# Tuning a minibinder against an archaeal pentapeptide repeat-containing protein

The target is a pentapeptide repeat-containing protein from Archaea.

Target sequence: MVLSGSATDEEETPLDYSYQNKKGVLLRRGNHPRSNFKRAILDDADLTEGNFVESNFNRASMVGIDLMKSAFDGSDFRGADLRKARLNLSNFNNCQFKGADIRGIRGRYAIWQGSDWWNAKLDDDLAKALAKKWPRPKDD

Starting binder: DDKPPSGDSEEGILNLLIAASALMSQYRKEKDKEVRQILLKAILAIAPKLPEEPRETVERQVYYILANQ

Folding the sequences together gives this model.
């Protein structure tokens, strides 16, 4: 989330875990913008309270991942498996979700501004909730 | 329940969180020391209007910044 510790001038450490098995990895409170997690296995990982803005999660496995209180602004989640992820208080401003699976997420107070959340696979109840605050833009 | 909020009762909370996020984004770009402090104070002014969990999240982030200046 934009409200993470990334607002300090702490040193940024982009990661490249693309195609790697990092199940359960602990990245809590990390400052890791522009990281590459393409096709990584991040199931049950802890990315809480961290900065991951502009990161690549394309086709990553993220089942049960904990993203709570973290910033993901401008990140690519296309094709990512986020089933049962915890997204509470996280910022998905301008994120891409085409082909992602967000069924079973917990996302109270998550920010979806500018995201294409409607292009993901999601529960009907979740779709109704998101549509109220983050409606799909009309075509121009 | 941890489902995204629905209904009108939580819309105000989400608007406050959007505002806090926008102010934090400005803070990250701002180089003027006095303007940076004004932005942090503005974020902290939002916090009391929030329920406990988001309030503590916003406060913790600002206090972390202040401790690392």
């Amino acid at each position: 989330m934009v409200l993470s510790g990334s607002a300090t001038d702490e040193e940024e450490t982009p990661l490249d875990y693309s195609y790697q098995n990092k199940k359960g990895v602990l990245l809590r409170r990390g400052n890791h913008p522009r990281s590459n997690f393409k096709r990584a296995i991040l199931d049950d990982a802890d990315l809480t309270e961290g900065n991951f803005v502009e990161s690549n999660f394309n086709r990553a496995s993220m089942v049960g991942i904990d993203l709570m209180k973290s910033a993901f602004d401008g990140s690519d989640f296309r094709g990512a498996d986020l089933r049962k992820a915890r997204l509470n208080l996280s910022n998905f401003n301008n994120c891409q979700f085409k082909g992602a699976d967000i069924r079973g997420i917990r996302g109270r107070y998550a920010i979806w501004q500018g995201s294409d959340w409607w292009n993901a696979k999601l529960d009907d109840d979740l779709a109704k909730a998101l549509a109220k605050k983050w409606p799909r833009p009309k075509d121009d | 329940d941890d489902k995204p909020p629905s209904g009108d009762s939580e819309e105000g909370i989400l608007n406050l969180l959007i505002a806090a996020s926008a102010l934090m984004s400005q803070y990250r770009k701002e180089k003027d020391k006095e303007v940076r402090q004004i932005l942090l104070k503005a974020i902290l002014a939002i916090a009391p209007k929030l329920p406990e969990e988001p309030r503590e999240t916003v406060e913790r982030q600002v206090y972390y910044i202040l401790a690392n200046q």

All structures and binding outcomes here are computed predictions, not measurements.

## Helix 1 and the binder's ends

The first candidate swaps L to A at position 17, in helix 1, where the leucine rests against target Y109. Built from the starting design, our initial baseline, it is predicted to be a much weaker binder. No reliable bound arrangement emerges. Alanine is probably too short to cover the tyrosine ring.

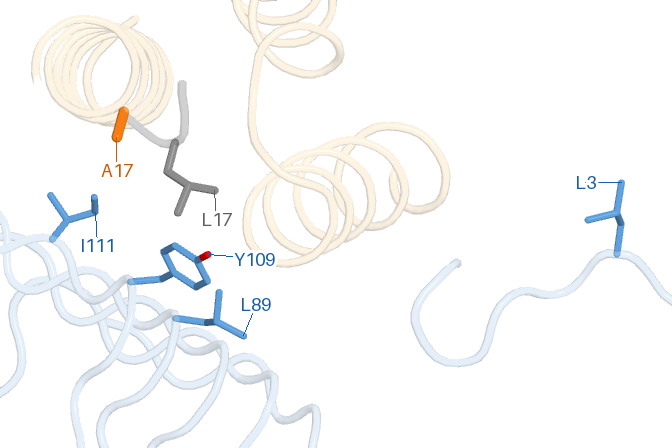
L to A at position 17 near target Y109 and I111, with the old side chain gray, the new one orange and target residues blue. In every panel, a dashed line is a polar contact in that particular model; the discussion ignores those that don't recur across predictions.

Next come P to F at position 4, Y to F at position 27 and V to N at position 58. Loop residue P4 touches target L126, Y27 in helix 1 has no consistent partner, and V58 in helix 3 grazes target L3. Predicted binding comes out weaker than the baseline's. The placement is uncertain, and the blame can't be divided among the swaps.

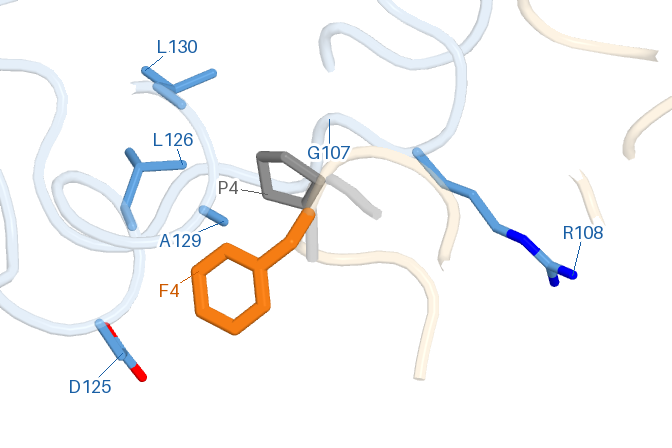
P to F at position 4, near target L126 and A129.

L to A at position 17 returns, alongside M to L at position 24 and Q to D at position 61. L17 meets target Y109, while M24 and Q61 both lean on target L3. For predicted binding, the combination is strongly detrimental, again without a trustworthy pose. The alanine did comparable damage alone, so we learn little about its companions.

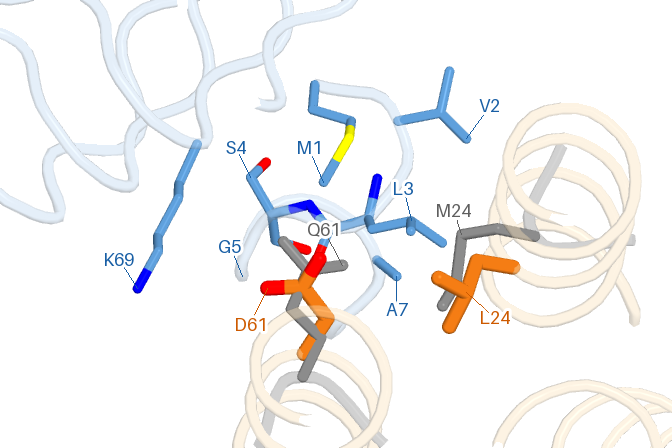
Q to D at position 61 and M to L at position 24 near target L3, with the variant overlaid on the earlier pose.

I to L at position 13 changes another helix 1 residue lying against target Y109. We'd expect binding on par with the baseline's. The binder shifts, and its residues 13, 14 and 17 all lose touch with Y109, while binder E10 gains a salt bridge to target K132 and binder I18 reaches target Q113. These new contacts may offset the losses.

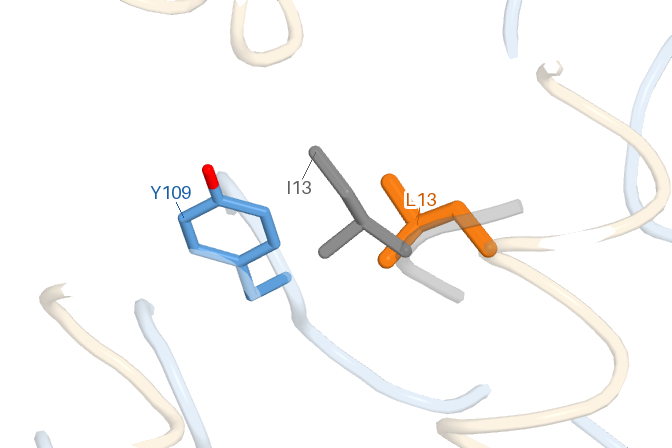
I to L at position 13, beside target Y109.

Staying in helix 1, the next candidate has I to S at position 13, L to V at position 14 and S to F at position 21. I13 touches target Y109, L14 lies against target Y109, K133 and W134, and S21 skims target V2, L3, N91 and I111. The predicted effect is unfavorable. In a shifted pose, F21 meets N91 and I111, but S13 has no lasting contact and V14 misses W134. Less hydrophobic cover on the aromatics is a plausible cause, though no swap is isolated.

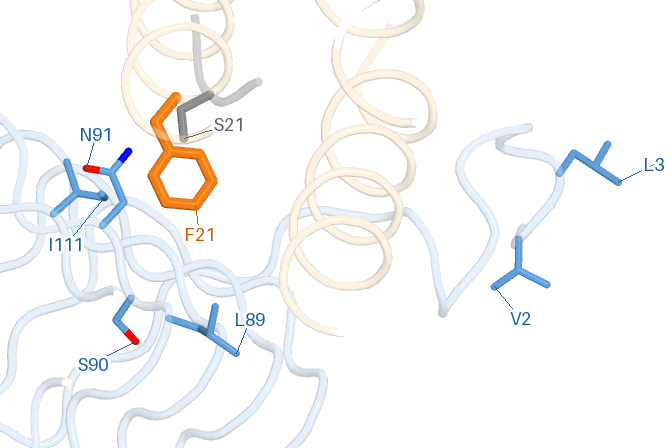
S to F at position 21, near target N91 and I111.

Now take D to E at position 1, P to L at position 51 and N to R at position 68. Loop residues D1 and P51 brush target R108 and Y109 respectively, and N68 in helix 3 brushes target T8. This variant is modelled as a far weaker binder than the baseline. It has no dependable pose, and such faint original contacts don't explain the drop.

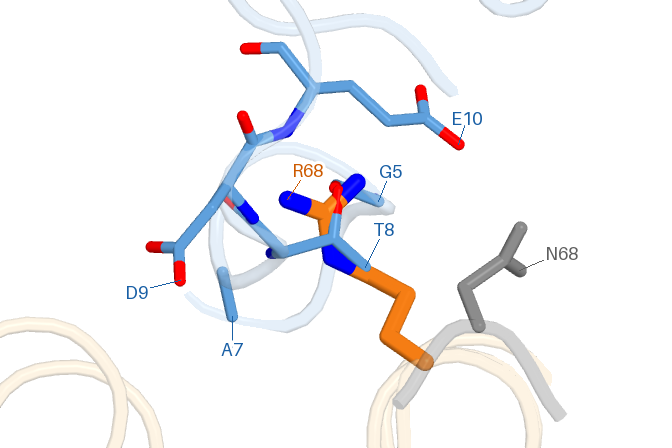
N to R at position 68 near target T8 and D9, with the variant overlaid on the earlier pose.

## Along helix 1 and its polar neighbours

M to K at position 24 replaces a methionine that sits against target L3. Predicted binding comes out stronger, so this becomes the baseline. Lysine keeps the L3 contact, presumably through its long hydrocarbon stem. Binder S21 gains a hydrogen bond to target N93, while binder Y64 leaves target E10. The benefit may therefore be indirect.

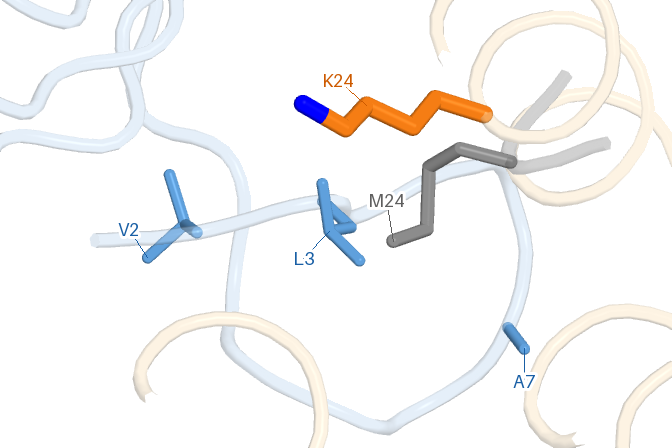
M to K at position 24, near target V2, L3 and A7.

The following candidate combines E to I at position 10, R to Q at position 28 and Q to M at position 61. Binder E10 forms a salt bridge with target R108, R28 pairs with target D73 and touches V53, and Q61 contacts target M1 and L3. Together the swaps are predicted to be highly detrimental. The pose moves: I10 lies against target R108 and Y109, Q28 has no regular partner, and M61 only grazes target N91. Binder K24 takes over D73, but removing the original charge pairs may cost more than that repays.

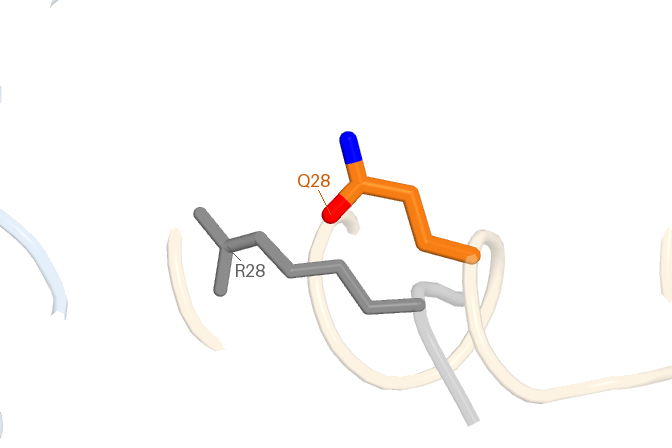
R to Q at position 28, with the old binder overlaid on the new pose and no target residue near enough to draw.

Y to L at position 27 alters a residue that only just reaches target L3 in this baseline. We'd expect much stronger binding, and the swap is carried forward. L27 itself makes no persistent target contact. The binder repositions so that its E10 hydrogen-bonds to and rests on target Y109, and its I18 meets target K133, while its D2 lets go of target R106 and G107. Leucine may help helix 1 seat better, but the contacts don't show how.

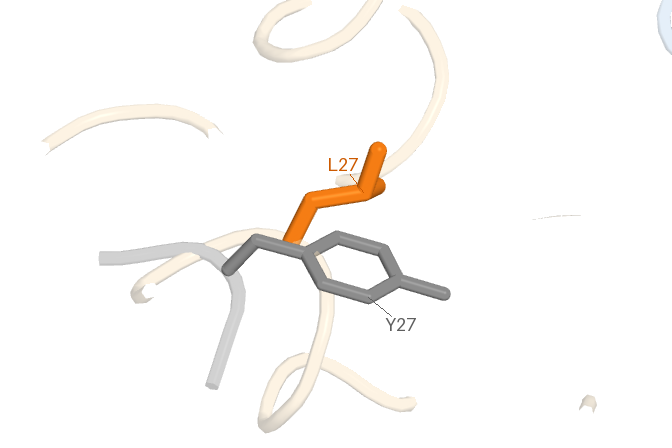
Y to L at position 27, with the old binder overlaid on the new pose and no target residue near enough to draw.

E to D at position 10 shortens the binder glutamate that engages target R108 and Y109. The computed effect is neutral, so the glutamate stays. D10 loses the salt bridge but still touches Y109, hydrogen-bonding to it through its own backbone. Binder S9 also picks up Y109, which may compensate.

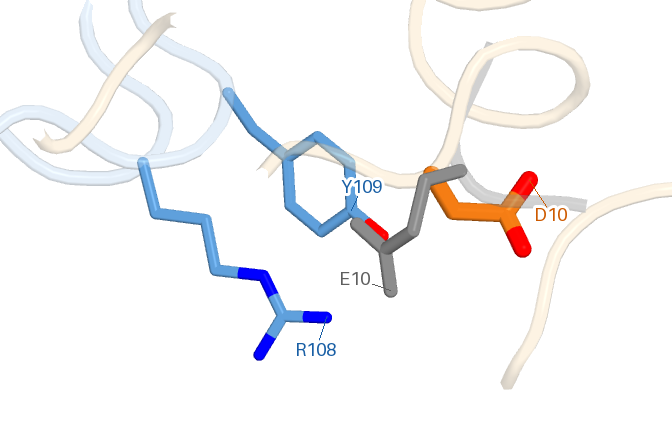
E to D at position 10, beside target R108 and Y109.

Next are N to D at position 15, P to A at position 48 and E to Y at position 59. N15 hydrogen-bonds to target K133, P48 in helix 2 has no stable partner, and E59 in helix 3 brushes target M1. This candidate is predicted to be the stronger binder, and all three swaps enter the baseline. D15 now forms a salt bridge with K133, while A48 and Y59 make no sustained target contact. The charge pair is the tempting explanation, but it is never tested alone.

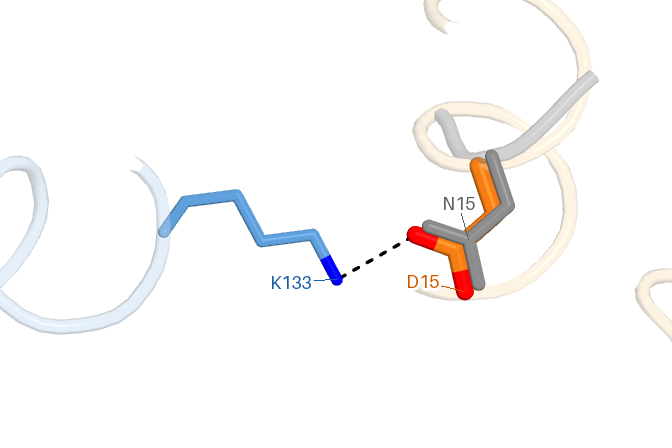
N to D at position 15, beside target K133.

## Helix 3 and the target's repeat loops

R to I at position 60 removes an arginine that forms a salt bridge with target E49 but also sits against the like-charged target R29. Predicted binding is about equal to the baseline's, which stays. I60 still touches E49, and binder P54 gains target L89. Losing an attraction and a repulsion together may roughly cancel.

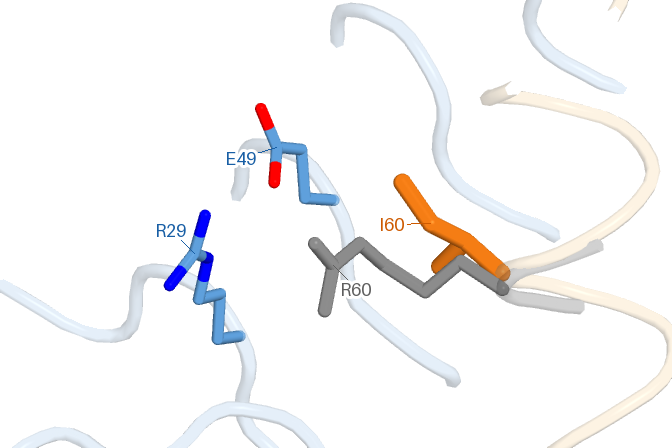
R to I at position 60, near target R29 and E49.

The next candidate has E to I at position 53, R to Y at position 60 and Y to R at position 64. E53 pairs with target K69 and touches L89, and R60 meets target R29 and E49. Y64 lies across target N31, G50 and N51, hydrogen-bonding to the backbone of R29 and E49. The set is sharply detrimental to predicted binding.

I53 hardly reaches its old partners, and Y60 keeps only E49. R64 retains backbone hydrogen bonds and pairs with target E10, but gives up the surface the ring covered. Binder Q61 also loses its bond to target G50. The missing ring and the lost K69 salt bridge are both suspects.

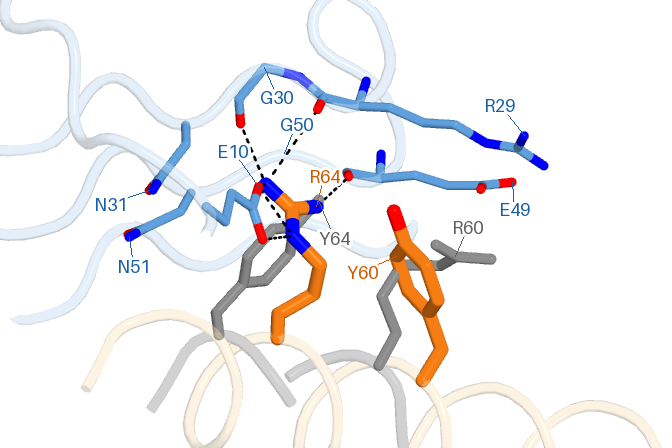
Y to R at position 64 and R to Y at position 60, near target E10, R29, N31 and E49.

T to W at position 57 enlarges a residue nestled against target K69. We'd expect far weaker binding than the baseline's. Yet tryptophan touches target K69, L89 and N91 and hydrogen-bonds to the backbone of K69 and L89. Binder Q61, meanwhile, loses its bond to the K69 backbone. The bulky ring probably disturbs how the helix sits, so extra contacts need not mean a better fit.

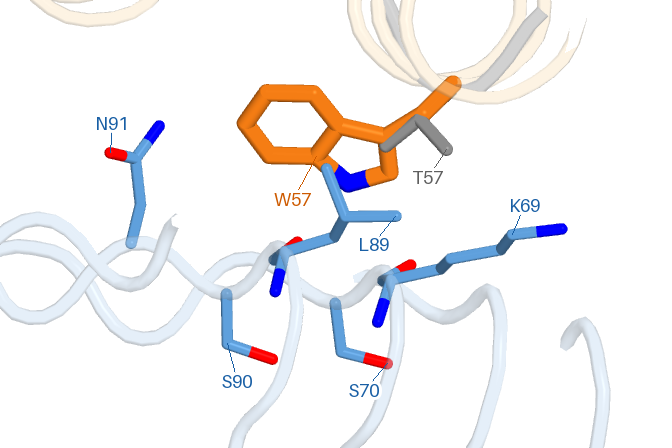
T to W at position 57, near target K69, L89 and N91.

R to M at position 60 revisits the arginine beside target R29 and E49. The predicted call is neutral, and the baseline is unchanged. M60 touches E49, while binder R28 and A67 settle against target D73 and E10 respectively. As with isoleucine, the charge here looks dispensable.

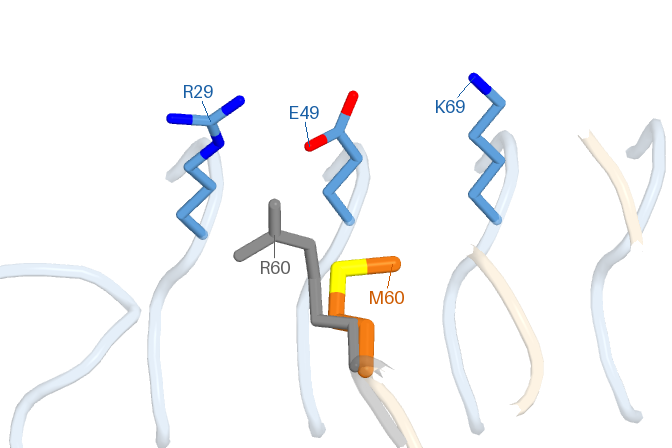
R to M at position 60, near target R29, E49 and K69.

## Contacts with target Y109, E49 and E12

Now consider E to N at position 10, L to G at position 17 and R to Y at position 60. Binder E10 engages target R108 and Y109, L17 covers Y109, and R60 pairs with target E49. The variant is predicted to be a much weaker binder, with no credible docking. Glycine removes the side chain and tends to destabilize helices, which fits the alanine result at 17, though the other swaps may contribute.

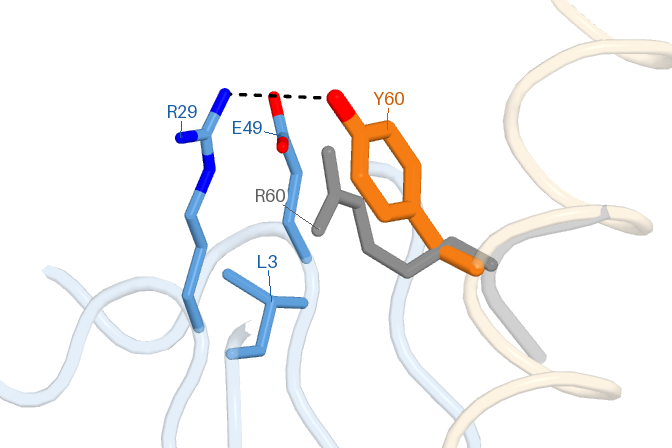
R to Y at position 60, near target L3, R29 and E49.

N to S at position 68 shortens a residue that now touches and hydrogen-bonds to target E12. Predicted binding comes out about equal, so the asparagine stays. Serine keeps the contact without the hydrogen bond, suggesting that this bond at the helix end adds little.

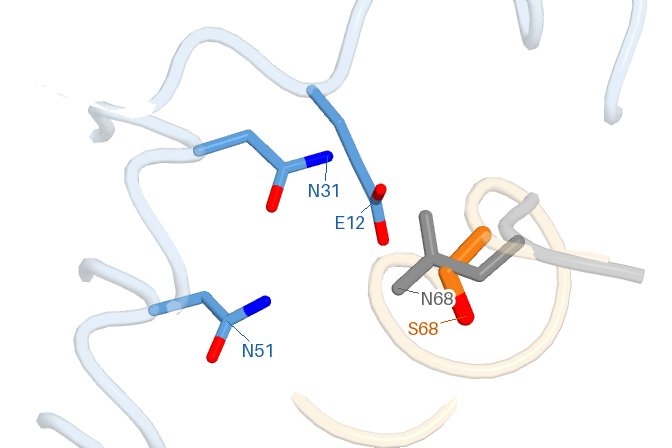
N to S at position 68, near target E12, N31 and N51.

## What this target wants

The best design overall carries M to K at position 24, Y to L at position 27, N to D at position 15, P to A at position 48 and E to Y at position 59. It has a confidently modelled interface and is predicted to bind far more strongly than the start.

Final binder: DDKPPSGDSEEGILDLLIAASALKSQLRKEKDKEVRQILLKAILAIAAKLPEEPRETVYRQVYYILANQ

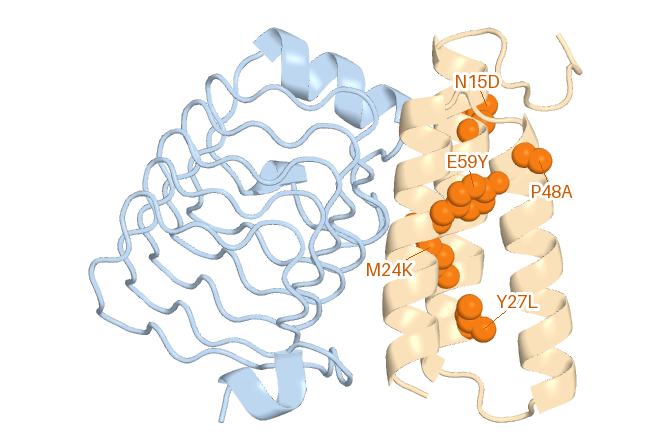
The final complex, with the target pale blue, the binder pale orange and side chains changed from the start as orange spheres.

On helix 1, the predictions favor hydrophobic side chains at binder positions 13, 14, 17 and 18, covering target Y109, I111 and W134. Around them, acidic E10, E11 and D15 meet target R108 and K133, S21 hydrogen-bonds to target N91 and N93, and R28 pairs with target D73. Lysine at 24 and especially leucine at 27 are favored, apparently indirectly.

On helix 3, they favor a compact residue at 57. The best design also keeps E53 against target K69, Q61 bonded to the target backbone and Y64 across the target's N31, G50 and N51, though none of these is tested alone. There is room for D at 10, I or M at 60 and S at 68.

The clearest things to avoid for predicted binding are a tiny side chain at 17 and tryptophan at 57. Also be wary of removing several salt bridges or aromatic contacts at once.